Q: What surface does this antibody Fv cover on its target, a bacterial lipoyl-binding domain-containing protein?

A: It covers several strands and adjoining loops, where a largely acidic stretch lies between hydrophobic patches. Every structure and outcome here is a model's prediction, untested at the bench.

Q: The target sequence is: MAYITMAAMYPTMTSGKVDEFLVDIGDTIKKGMPVAEIVAEGYFTLISEYTGTIKEIYVGEGEYVEVDTPIIEIEEEEGE

The starting Fv is: VH: QVQLQQSGAELMNPGASVKISCKSTGYTFTDHRMEWVKQRPGHGLEWMGEIDPDFGVSNHNEKFKGKAIFTADASSNTAYMELSSLTSEDSAVYYCARRNTSRGGVLDYWGQGTLVTVSA VL: DVLMTQTPLSLPVSLGDQASISCRSSQTLWEIVLNKKLEWYLQKPGQSPKLLIYKMSNRYSGVPDRVSGSGSGTDFTLKISRVEAEDLGVYYCFQSLLGLATFGGGTKLEIK

How do they meet?

A: Numbering runs sequentially along each chain; H: and L: mark the heavy and light chains, and target residues have no prefix. H:R33, H:R99 and L:K37 converge on E20. CDR-H2 spans K17, V39, Y43 and Y64, while the light chain covers L22 and P34. Each variant is built on and compared with the incumbent, the best design so far.

Q: What does H:F55->D + H:S58->T + H:S102->D + L:K36->R do?

A: It is predicted to impair binding severely. No reliable pose emerges, so the new contacts are unknown. H:F55 lay against K17, V39, A40 and Y64, and L:K36 paired with D24 and D27. Adding carboxylates near an acidic target may be costly, but no edit can be singled out.

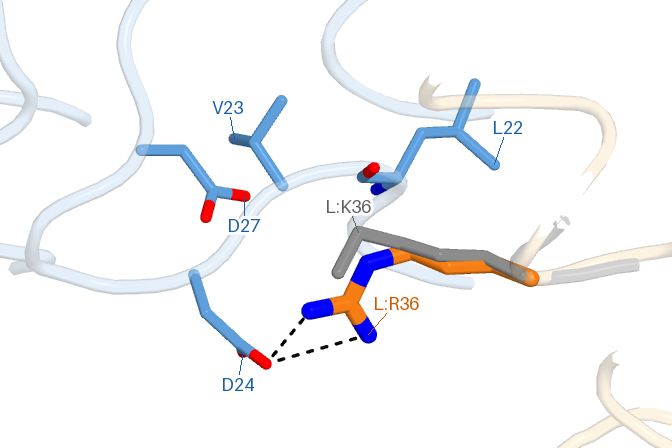
L:K36->R beside L22, V23, D24 and D27, with the old side chain gray, the new one orange and target residues blue. In every panel, a dashed line is a polar contact in that particular model; a bond that most other predictions lack is treated as absent in the text.

Q: And H:V57->I + H:S58->D?

A: This variant is inferior by the score. In CDR-H2, isoleucine keeps valine's contacts with E41 and G42 but loses Y43, and position 58 no longer brushes that ring. Poorer coverage of Y43 or the added negative charge could be responsible.

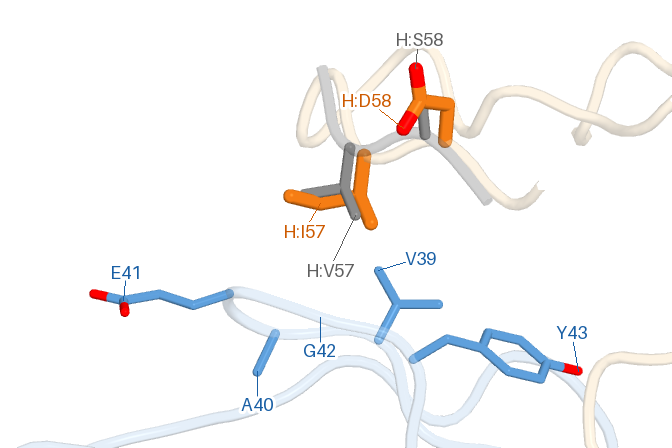
H:V57->I + H:S58->D, with the target segment from V39 to Y43.

Q: How about H:N59->V + H:G104->N + L:K37->R + L:L98->Y?

A: The score is essentially level, so the incumbent stays. Each replacement keeps its predecessor's role: H:V59 meets Y43, H:N104 grazes E20, L:R37 pairs with E20, and L:Y98 covers P34 and T45. The light chain gains contacts elsewhere, while H:D52 loses a backbone hydrogen bond with Y43.

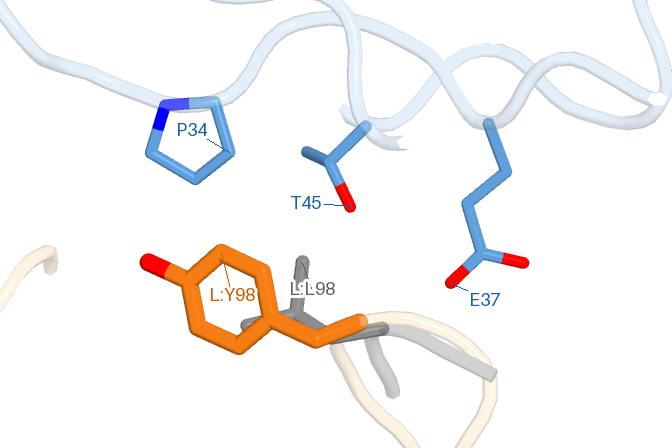
L:L98->Y with P34, E37 and T45.

Q: What happens with H:D54->F + H:N59->W?

A: Predicted binding is greatly impaired, and the Fv cannot be placed with confidence. Phenylalanine cannot supply H:D54's salt bridge to K17 or its hydrogen bond to Y64. Tryptophan may also crowd Y43, where the smaller asparagine rested.

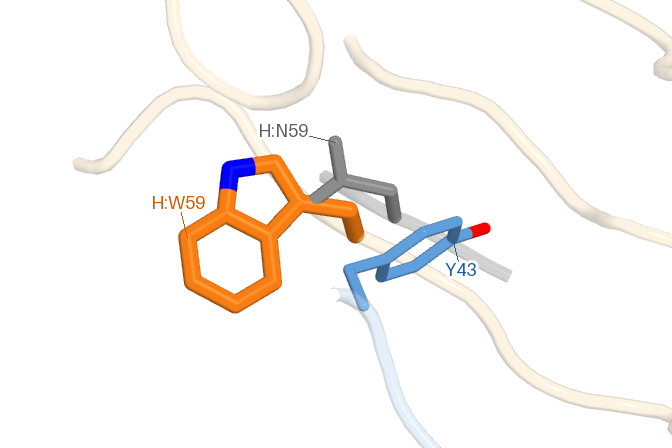
H:N59->W next to Y43.

Q: What about L:V33->I?

A: It leaves predicted binding about the same and is not kept. Valine in CDR-L1 touches L22; the longer isoleucine also reaches M33 and P34. That wider hydrophobic contact brings no clear gain.

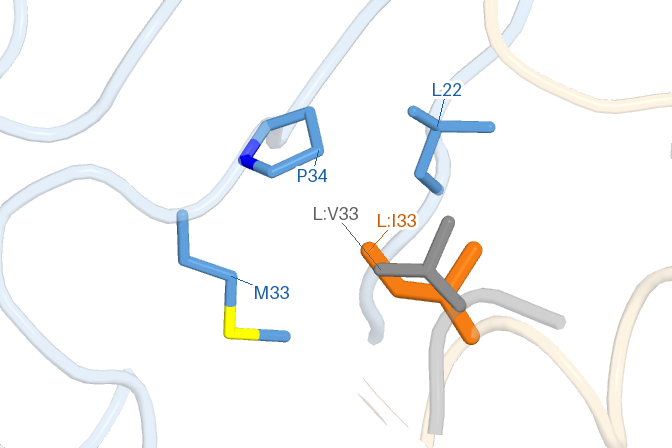
L:V33->I among L22, M33 and P34.

Q: How does H:F55->L fare?

A: It is superior by the score and becomes the incumbent. Leucine retains K17, V39 and Y64 while giving up A40. Nearby, H:V57 takes up contact with V39, and H:D52 loses both that contact and its hydrogen bond with Y43. A smaller, flexible hydrophobe may fit better than a rigid ring, though the contacts alone do not explain the gain.

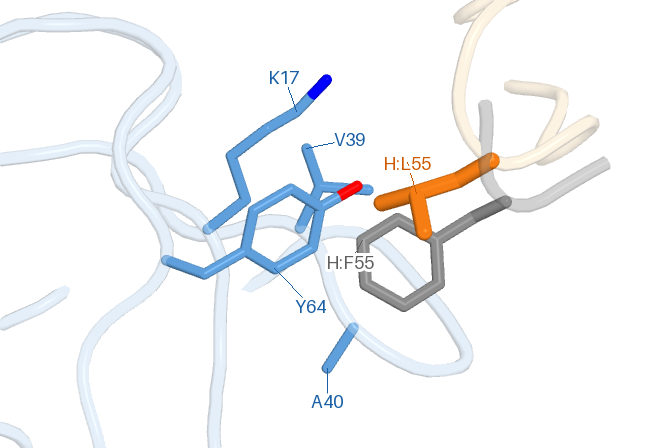
H:F55->L with K17, V39, A40 and Y64.

Q: And its neighbour, H:D54->V?

A: This edit is predicted to impair binding. The salt bridge to K17 and hydrogen bond to Y64 give way to a faint touch on Y64, and H:L55 slips off K17. The carboxylate probably matters because it can satisfy both the lysine and the tyrosine hydroxyl.

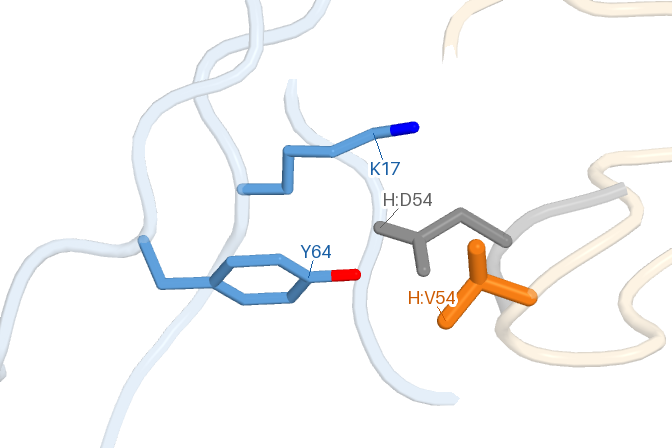
H:D54->V with K17 and Y64.

Q: What comes of H:I51->V + H:L55->G + H:T101->G + L:K37->S?

A: The variant is far inferior by the score. Position 51 still just skims Y43, but H:G55 abandons K17, V39 and Y64, H:G101 only grazes E20 where threonine rested against it, and L:S37 loses both L22 and the salt bridge to E20. These losses plausibly add up.

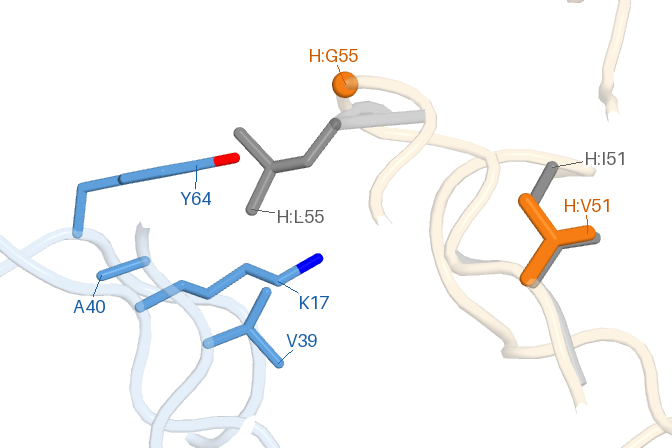
H:L55->G + H:I51->V, with K17, V39, A40 and Y64.

Q: Take H:R33->Y + H:D52->E + H:G104->S + L:K37->T.

A: Binding is predicted to be heavily impaired, with no trustworthy arrangement of the complex. H:R33 paired with D19 and E20, L:K37 with E20, and H:D52 with K17. Removing positive charge from the acidic stretch is a likely cause, although the edits are not separated.

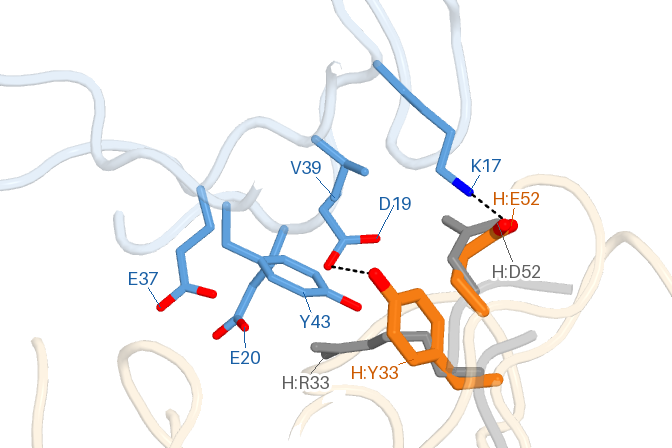
H:R33->Y + H:D52->E, with K17, D19, E20, E37, V39 and Y43.

Q: What about H:D52->V + L:V33->E?

A: By the score, it is markedly inferior. H:V52 escapes the like charge of D19 and rests on V39 and Y43, but forfeits the salt bridge to K17. L:E33 puts a carboxylate against nonpolar L22 and P34. Either change could account for the drop.

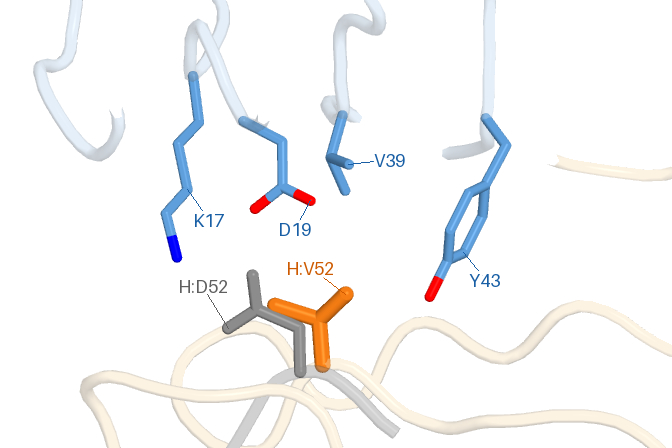
H:D52->V amid K17, D19, V39 and Y43.

Q: And L:K36->R + L:G99->L?

A: The pair is predicted to improve binding, and both edits carry forward. Arginine keeps lysine's salt bridge to D27 but loses L22, V23 and D24 in this model. In CDR-L3, glycine scarcely reached E37, whereas leucine lies against E37, Y43 and F44. H:D52 also regains its hydrogen bond with Y43. Filling space beside the aromatic residues is an attractive explanation, but neither edit is isolated.

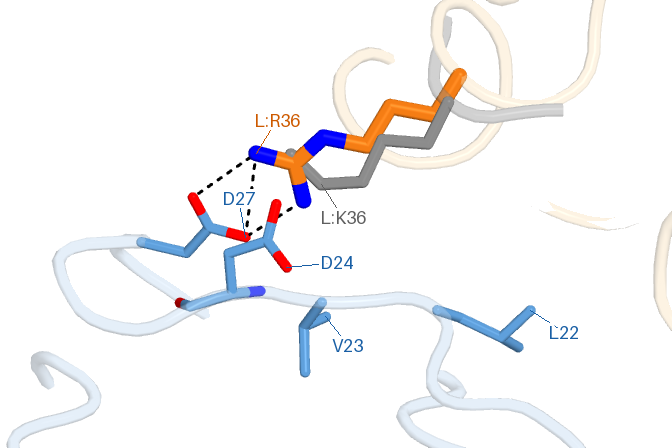
L:K36->R with L22, V23, D24 and D27.

Q: How does H:D54->L + H:L55->V + H:S58->N + H:G105->R compare?

A: It is much inferior by the score. H:L54 loses K17 and Y64, H:V55 only brushes V39 and Y64, and position 58 remains marginal. In CDR-H3, H:R105 forms salt bridges with D19, E20 and E61, but H:R99 loses its own to E20. The new arginine may partly displace an existing partner while CDR-H2 loosens.

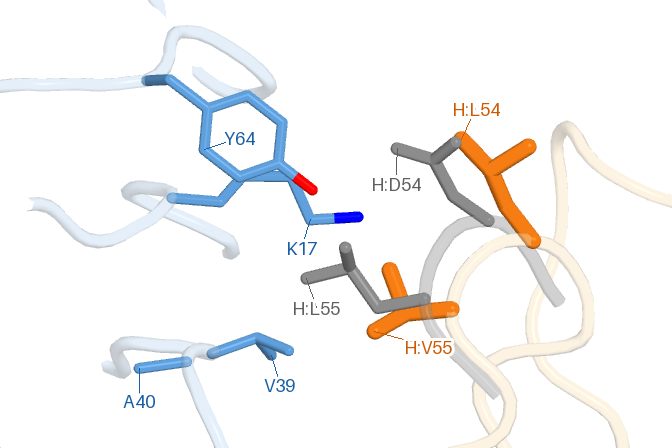
H:L55->V + H:D54->L, with K17, V39, A40 and Y64.

Q: What does L:L98->M do?

A: Predicted binding hardly changes, and the incumbent stands. Methionine keeps leucine's contact with P34 and adds T45, suggesting that either hydrophobic side chain suits this spot.

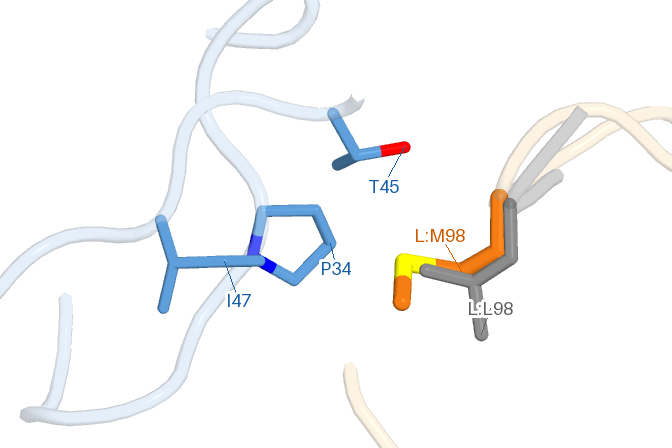
L:L98->M near P34, T45 and I47.

Q: And H:H32->Y + H:V106->A + L:V33->I + L:L98->M?

A: This combination is superior by the score and becomes the incumbent. Neither heavy-chain position holds a stable target contact before or after. L:I33 extends from L22 to M33 and P34, L:M98 stays on P34, and H:T101 gains a hydrogen bond to E61. Both light-chain edits were neutral alone, so the benefit may come from combining them or from indirect shaping of the heavy-chain loops.

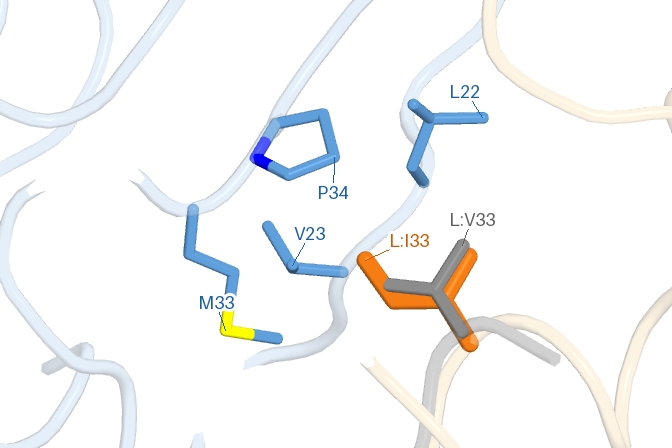
L:V33->I with L22, V23, M33 and P34.

Q: What about H:N59->P?

A: It is predicted to impair binding sharply. Proline scarcely meets Y43, where asparagine sat against it, and H:D52 loses V39 and Y43, although H:R33 gains a hydrogen bond to Y43. Since valine was tolerated here in an earlier combination, proline's backbone constraint is a likelier cause than lost polarity.

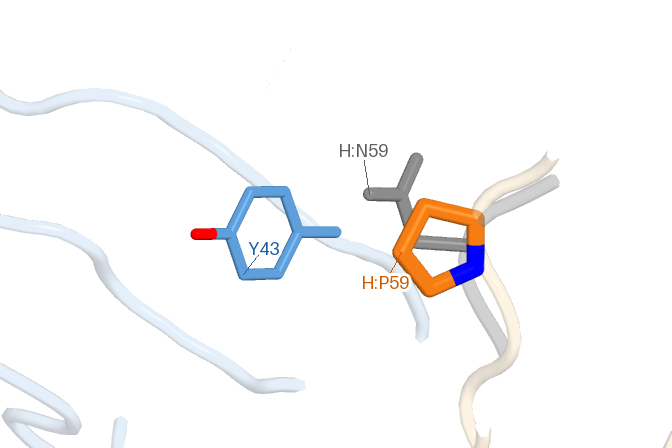
H:N59->P beside Y43.

Q: Which design is best overall?

A: The one carrying H:H32->Y + H:F55->L + H:V106->A + L:V33->I + L:K36->R + L:L98->M + L:G99->L. It is far superior to the start by the score, with a confidently predicted interface.

Its sequence is: VH: QVQLQQSGAELMNPGASVKISCKSTGYTFTDYRMEWVKQRPGHGLEWMGEIDPDLGVSNHNEKFKGKAIFTADASSNTAYMELSSLTSEDSAVYYCARRNTSRGGALDYWGQGTLVTVSA VL: DVLMTQTPLSLPVSLGDQASISCRSSQTLWEIILNRKLEWYLQKPGQSPKLLIYKMSNRYSGVPDRVSGSGSGTDFTLKISRVEAEDLGVYYCFQSLMLLATFGGGTKLEIK

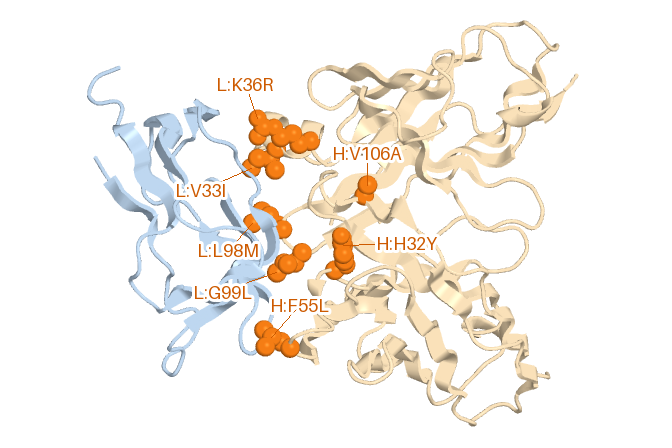
The final complex, with the target pale blue, the binder pale orange and side chains that differ from the start as orange spheres.

Q: What does this target want from a binder?

A: The predictions favor positive side chains facing its acids: H:R33 at D19, E20 and E37, H:R99 and L:K37 at E20, and L:R36 at D24 and D27. K17 calls for the opposite charge, supplied by aspartates at H:52 and H:54, with direct evidence for H:54.

Around these, they favor moderately sized hydrophobes: leucine at H:55 against V39 and Y64, leucine at L:99 against Y43 and F44, and valine or isoleucine at L:33 near L22. L:98 accepts leucine or methionine over P34.

Avoid proline at H:59 and loss of the H:54 carboxylate. Variants that shrink H:55 below leucine, strip charge from H:R33 or L:K37, or add acids also fare poorly, though always with other edits present. Extra contacts alone do not ensure better predicted binding.